Engineer: The surface this nanobody covers is a patch of loops on an adenine methyltransferase, mixing charged and hydrophobic side chains. Numbering is sequential along each chain, not by an antibody scheme.

The target is: MAMPQREAQATDTWLTPRKILDPLGKFDLYPASPIENRDWVGAKETYTELEDGLAQHWEGRVWLNPPYGRGIDRWMRKMSEHAKNGGAGIAFIFARTDTRYWHKHIFPVAKGALFLAGRTKFFDSNGVEGKHSAPAPSVLIAYTYSDLDILESSGLNGKVVRF

The starting binder is: QVQLVESGGGSVQAGGSLRLSCAASGVTSTLAIMGWFRQAPGKQREFVAAINVKNGNTYYADSVKGRFTITRDNAKNTMYLQMDSLKPEDTAVYYCNAHPLASVRSGYNYWGQGTQVTVSS

Predicted starting complex, target first:
């Protein structure tokens, strides 16, 4: 079994490697932060499960690395609503492009994506690098053309696809 | 704008109990989350427990679930950590932490100075 939940932590929340985050610039909001390490992304504002990021107003440039498992469609719907209201940002999820939430909330709204080459080694909620790579390919989804330009110039290894 | 002062640390035998307090003063109406972190010698600081001060929802690290209880007295602006069934691995400096509401200046965390907890075998 290669599911990250079994190997990494007691929660379904993972931290993004700094080598992926650092070239993407500053974010205004990190709405799905683990409680254990809310400063990881360095965003101006953070929400944890105690604040309930889905219940909050989102604005500005959002970094979305949602919890794995049931409910990811609600996170992607909220990101889609944010983008439709003029918001910016990047989502970082597995490339499960056959799912309904990809076809309902991502493809119609996002401007493009960077499909990472290789498998990501995520960090647990305490900031410790996992021993094993992610069980599925990862993708960075841009919701504005400015965010897509940032992905193209990031130096991250993968393929950018415009939607 | 917010000051946090911990108290209640000390030495206790394994299996014993301690109650930590964190008194908040200043503009405390701006706080959303209060909690505890701890740091043992040679280790990284780790999360222990947190409480949403508006709705009372709590969250605990797996290592302390069932043994520690976080509560808050809104009238006194004081948060408590009841630590029961203490183990030697609970030995650490415990830090109080607070984070403000989203409507306040974002990104700022308040930290106390820490209180030592020592659990002997």
């Amino acid at each position: 079994m290669a599911m990250p939940q079994r190997e990494a932590q007691a929660t379904d929340t993972w931290l993004t490697p700094r080598k992926i985050l650092d070239p993407l610039g500053k974010f205004d909001l990190y709405p799905a932060s683990p409680i254990e390490n809310r400063d990881w992304v360095g965003a101006k504002e953070t929400y944890t499960e105690l604040e309930d990021g889905l219940a909050q107003h989102w604005e500005g440039r959002v970094w979305l690395n949602p919890p794995y498992g049931r409910g990811i469609d609600r996170w992607m719907r909220k990101m889609s609503e944010h983008a439709k209201n003029g918001g910016a940002g990047i989502a970082f999820i597995f490339a499960r492009t056959d799912t309904r939430y990809w076809h309902k909330h991502i493809f119609p709204v996002a401007k493009g994506a960077l499909f990472l080459a290789g498998r990501t080694k995520f960090f647990d909620s305490n900031g410790v690098e996992g021993k094993h790579s992610a069980p599925a390919p990862s993708v960075l989804i841009a919701y504005t053309y400015s965010d897509l330009d940032i992905l193209e110039s990031s130096g991250l290894n993968g393929k950018v696809v415009r939607f | 704008q917010v000051q946090l002062v911990e108290s209640g640390g000390g030495s206790v035998q394994a299996g014993g109990s301690l109650r930590l307090s964190c008194a908040a003063s200043g503009v405390t109406s701006t706080l959303a989350i209060m909690g505890w972190f701890r740091q043992a010698p040679g280790k990284q600081r780790e999360f222990v427990a947190a409480i949403n001060v508006k709705n009372g929802n709590t969250y605990y690290a797996d290592s302390v679930k069932g043994r520690f209880t976080i509560t808050r007295d809104n009238a006194k602006n004081t948060m408590y950590l009841q630590m029961d069934s203490l183990k030697p691995e609970d030995t650490a400096v415990y830090y109080c932490n607070a984070h403000p509401l989203a409507s306040v200046r974002s990104g700022y965390n308040y930290w106390g100075q820490g209180t030592q907890v020592t659990v002997s075998s």

How do they meet?

Analyst: The binder's CDR1, CDR2 and framework F47 cover the target's I35, E36, L50 and E51, while CDR3 reaches R38, D39, K44, E45 and Y47. All structures and outcomes here are computed, and none of these binders has been made or measured.

Engineer: Take A50P, I51L and N55M in CDR2. All three original residues graze the target's L50, and A50 also brushes its I35. Is binding preserved?

Analyst: No, predicted binding falls sharply, with no reliable pose. Proline may distort the strand, but the three effects can't be separated.

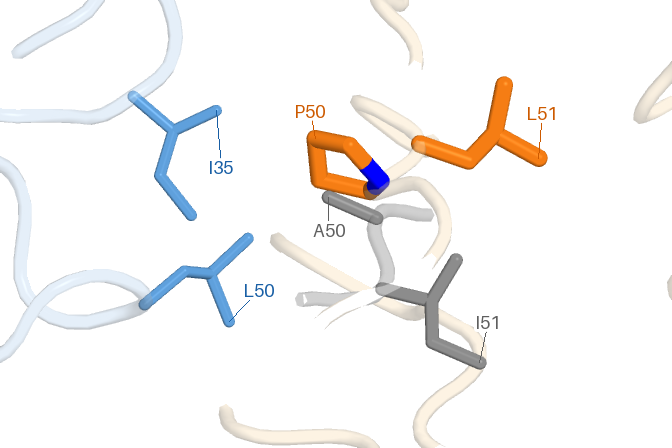
A50P and I51L near the target's I35 and L50, with old side chains gray, new ones orange and target residues blue. In every panel, a dashed line is a polar contact in that particular model; the text counts only contacts that most of the models share.

Engineer: Y108, in CDR3, has no steady target contact. How well does the binder do after Y108S?

Analyst: Probably less well than before, and its placement becomes uncertain. Contacts don't explain that; perhaps the ring supports the loop's shape.

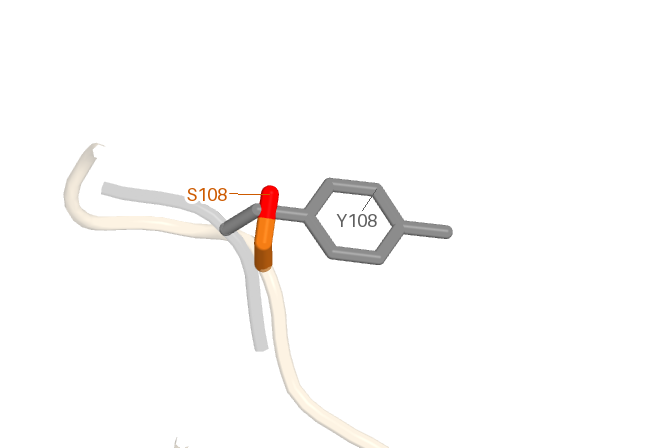
Y108S, with no target residue near enough to draw.

Engineer: Now Y108S with H99Q. The binder's H99 packs against the target's R38 and hydrogen bonds to it. Keep or toss?

Analyst: Toss; predicted binding worsens greatly, without a trustworthy pose. The drop exceeds that of Y108S alone, suggesting that glutamine can't replace histidine's flat ring against the arginine.

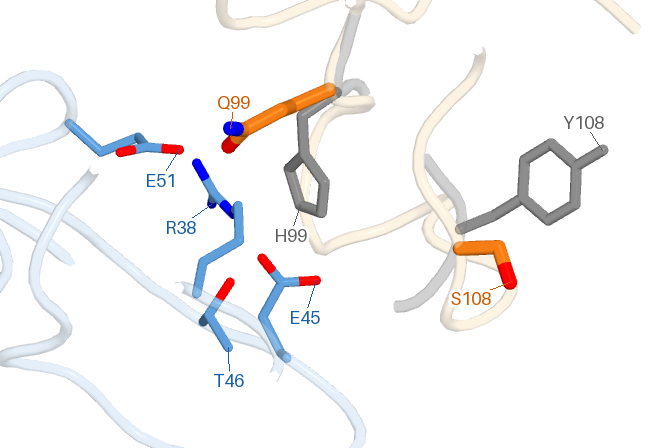
H99Q and Y108S laid onto the earlier pose, with the target's R38, E45, T46 and E51.

Engineer: Consider I33Y, Y59V and G107L. I33 rests on the target's L50 and E51, Y59 lies against its I35 and L50 and hydrogen bonds to E36, and G107 pairs backbones with its K44. How would you classify the effect?

Analyst: Strongly detrimental in the prediction, which settles on no pose. Valine lacks tyrosine's reach and hydroxyl, and the other two mutations add bulk at existing contacts. Any could be responsible.

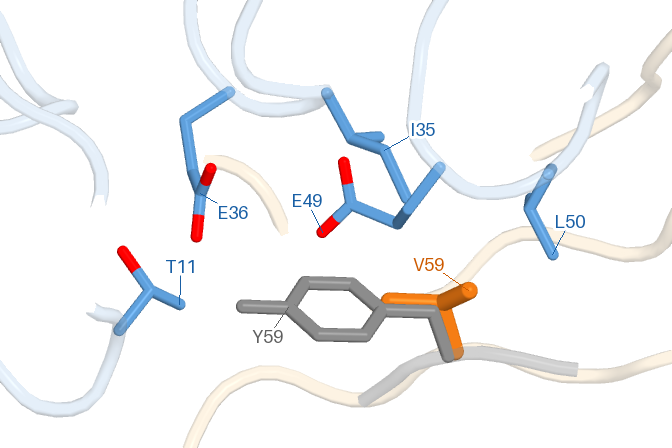
Y59V laid onto the earlier pose, with target residues including I35, E36 and L50.

Engineer: L101K and S103R put positive charges at two CDR3 positions with no lasting target contact. Should the pair be avoided?

Analyst: In this design, yes: expected binding drops steeply and the pose is unreliable. Neither position has a contact to lose, so the interface doesn't explain it.

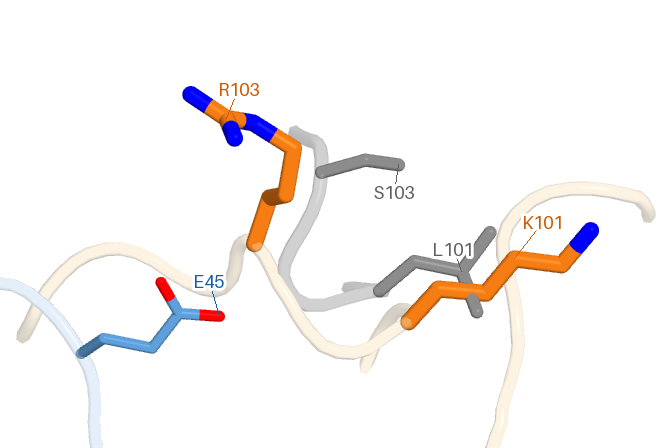
S103R and L101K, with the target's E45.

Engineer: What about N52V, H99W and S106K? N52 hydrogen bonds to the backbone of the target's L50, and H99 holds its R38. S106 bonds to the backbone of its K44 and packs on K44 and E45. Does binding survive?

Analyst: No, the modelled binding is much reduced, with no dependable pose. Valine's side chain can't hydrogen bond, and tryptophan and lysine may crowd their sites, but the blame can't be assigned.

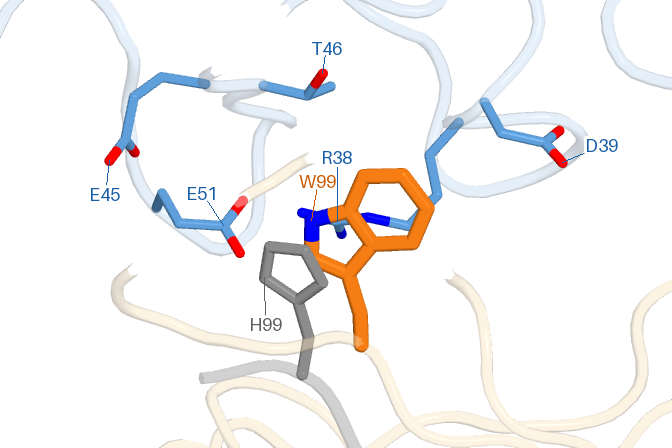
H99W, with target residues including R38, D39 and E45.

Engineer: And L101K alone, replacing that leucine with no steady partner on the target? How well does it bind?

Analyst: Probably far less well, with no clear placement. This mutation suffices to upset the starting design, possibly through the conformation of CDR3, though contacts give no reason.

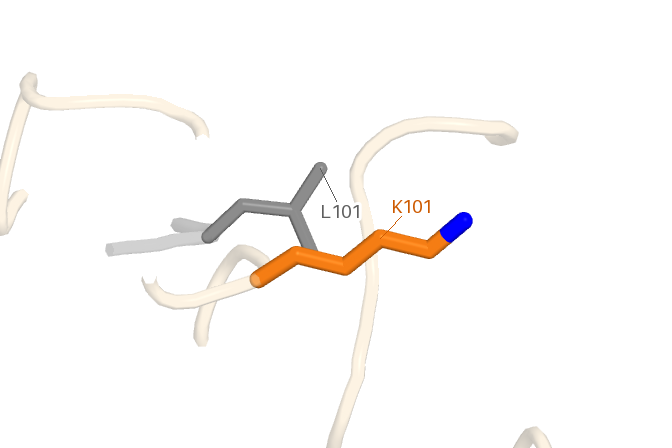
L101K, with no target residue within drawing distance.

Engineer: S106G removes the serine side chain lying against the target's K44 and E45. Keep or toss?

Analyst: Toss; computed binding is far worse and the pose uncertain. Glycine has no hydroxyl and loosens the backbone, so serine may help anchor this loop.

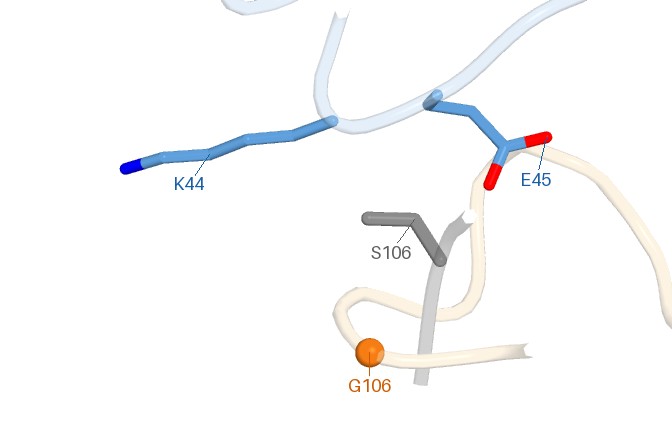
S106G laid onto the earlier pose, with the target's K44 and E45.

Engineer: Take I33L, N55L and S106N. I33 sits on the target's L50 and E51, N55 skims its L50, and S106 meets its K44 and E45. Enhancing, neutral or detrimental?

Analyst: Predicted to be very detrimental, with no convincing pose. I33L and S106N look conservative, but shape may matter as much as polarity here. None of the three is isolated.

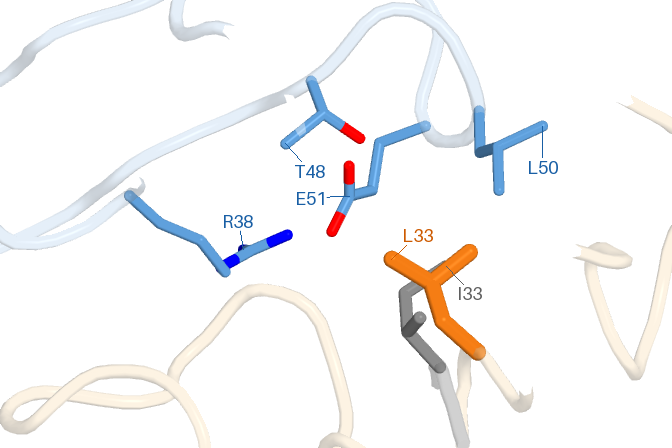
I33L, with the target's R38, T48, L50 and E51.

Engineer: Should I33Y, T58V and G107K be avoided together? I33 has that packing on the target's L50 and E51, T58 only grazes its L50, and G107 makes the backbone bond with its K44.

Analyst: Yes, predicted binding drops heavily, and no pose is reliable. Tyrosine may be too large for position 33, or position 107 may need glycine's backbone freedom. The working design is still the starting one.

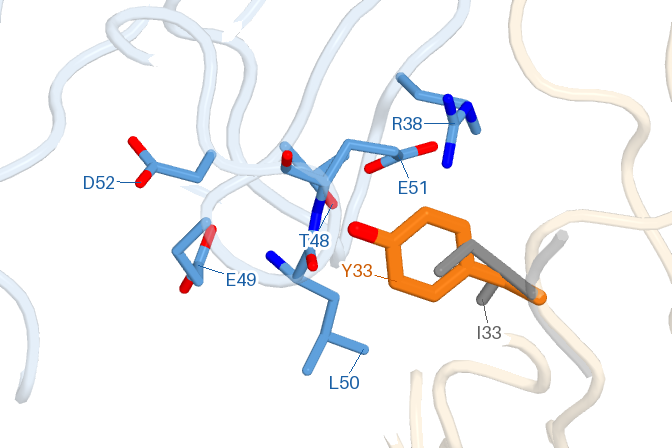
I33Y laid onto the earlier pose, with target residues including L50 and E51.

Engineer: Now N57S, L101K and N109S. The binder's N57 brushes the target's L50, L101 has no steady contact, and N109 hydrogen bonds to the target's D39. Is binding preserved?

Analyst: Preserved and improved, by prediction, so this becomes the working design. S57 and K101 have no steady contacts, and S109 gives up the D39 bond and just grazes the target's R38. That doesn't explain the gain. Since L101K hurts alone, its effect appears to depend on one or both serines.

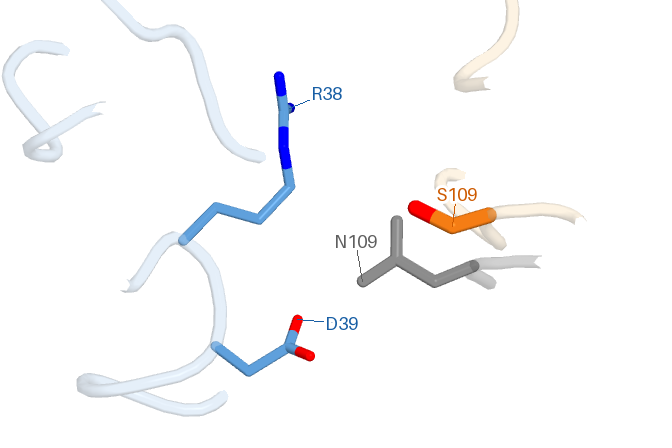
N109S, with the target's R38 and D39.

Engineer: On that background, take I33Y and S109D. I33 packs against the target's L50 and E51, and S109 lightly touches its R38. How well does this one bind?

Analyst: Probably much less well, with no trustworthy pose. Every design containing I33Y so far fares badly, consistent with crowding, though it never appears alone. Aspartate could also be repelled by the target's D39.

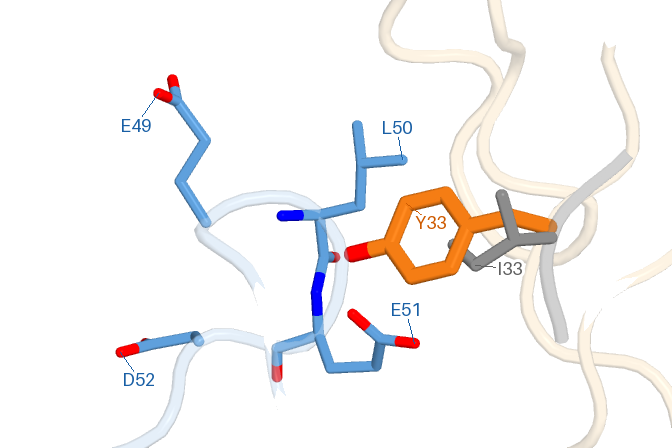
I33Y laid onto the earlier pose, with the target's E49, L50, E51 and D52.

Engineer: A102K lengthens a CDR3 residue that packs on the target's Y47. Keep or toss?

Analyst: Either, since predicted binding is about the same; the working design retains alanine. Lysine forms a salt bridge with the target's E59 in place of the Y47 packing. Exposed salt bridges often gain little over contact with water, so the trade may be even.

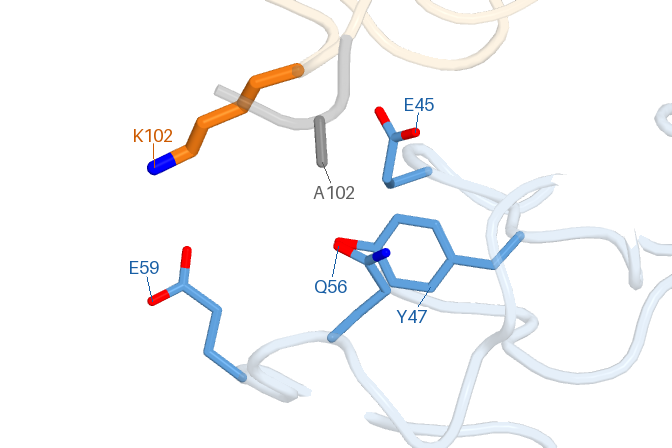
A102K, with the target's E45, Y47, Q56 and E59.

Engineer: How would you classify T30I, I33V and H99Q? T30 has no regular contact, I33 covers the target's L50 and E51, and H99 engages its R38.

Analyst: Severely detrimental in the model, with the pose unresolved. Valine may underfill the site, and glutamine again removes the ring beside R38, but their shares are unknown.

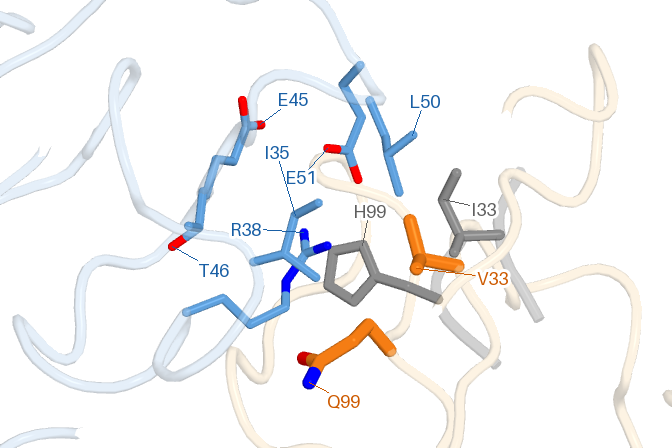
H99Q and I33V, with target residues including R38, L50 and E51.

Engineer: Should S103R be avoided as a single mutation? The serine has no steady hold on the target.

Analyst: No, it boosts predicted binding and joins the working design. R103 packs on the target's H57 and makes a backbone hydrogen bond to its E45, while the binder's Y59 gains contact with the target's A8. The longer side chain seems to reach surface that serine cannot. Its earlier poor showing with L101K, before the serines at 57 and 109, may reflect that background.

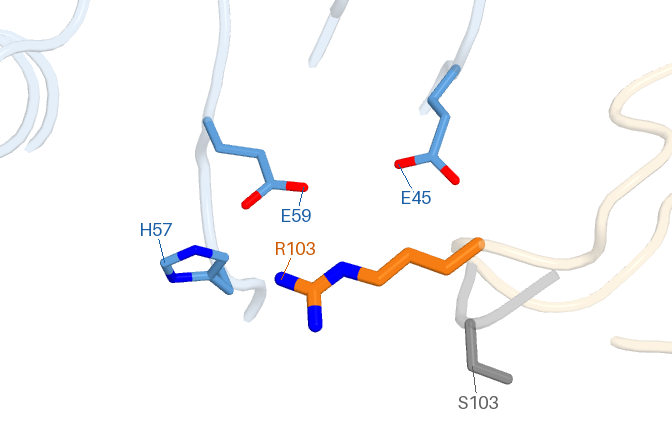
S103R, with the target's E45, H57 and E59.

Engineer: Consider S57D with R103F. The binder's S57 now skims the target's Q5 and L50, and R103 has those contacts with its H57 and E45. Is binding preserved?

Analyst: Preserved and greatly improved in the prediction, and both mutations are carried forward. F103 keeps the backbone bond and packs against the target's L29, E45, H57 and E59. The binder's A102 also gains packing on E45, while D57 only grazes the target's L50. The ring plausibly fits between these side chains better than flexible, charged arginine, though a contribution from S57D can't be excluded.

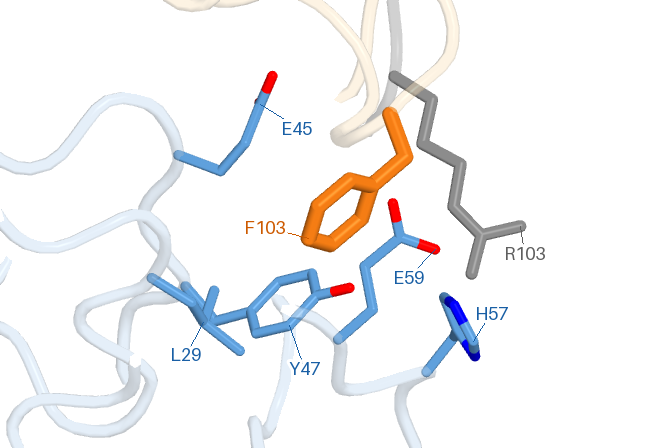
R103F, with the target's L29, E45, Y47, H57 and E59.

Engineer: Which design is best overall?

Analyst: That one, carrying N57D, L101K, S103F and N109S relative to the start. It is predicted to bind far better, with a confidently modelled interface.

Its sequence is: QVQLVESGGGSVQAGGSLRLSCAASGVTSTLAIMGWFRQAPGKQREFVAAINVKNGDTYYADSVKGRFTITRDNAKNTMYLQMDSLKPEDTAVYYCNAHPKAFVRSGYSYWGQGTQVTVSS

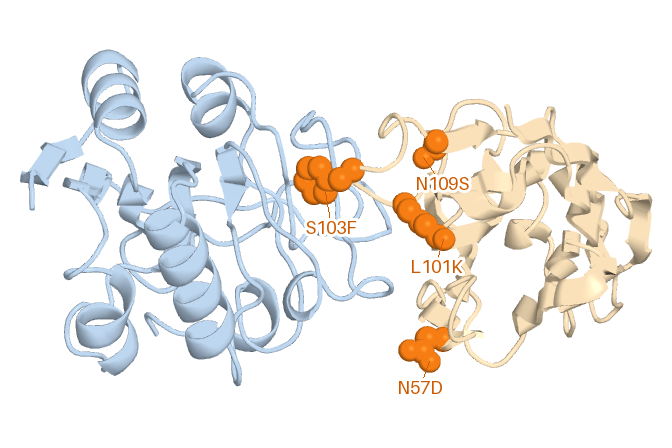
The whole final complex, with the target pale blue, the binder pale orange and side chains that differ from the start as orange spheres.

Engineer: So what does this target want from a binder?

Analyst: The predictions favor hydrophobic cover for the target's I35 and L50, supplied by the binder's I33, F47, A50 and Y59. Around it they favor well-placed hydrogen bonds: N52 to the backbone of the target's L50, Y59 to its E36, and the H99 ring to its R38. In CDR3, a small residue suffices at 102 against the target's Y47. Position 103 suits a large side chain, with phenylalanine in the best design reaching the target's L29, E45, H57 and E59.

They disfavor replacing the binder's I33 or H99, although that evidence comes from combined mutations. S106G and Y108S each weaken the starting design's predicted binding, even though neither position is a main contact in the final model. Avoid assuming that an extra salt bridge helps, or that a residue without target contacts is free to change: K101 is tolerated here only alongside other mutations.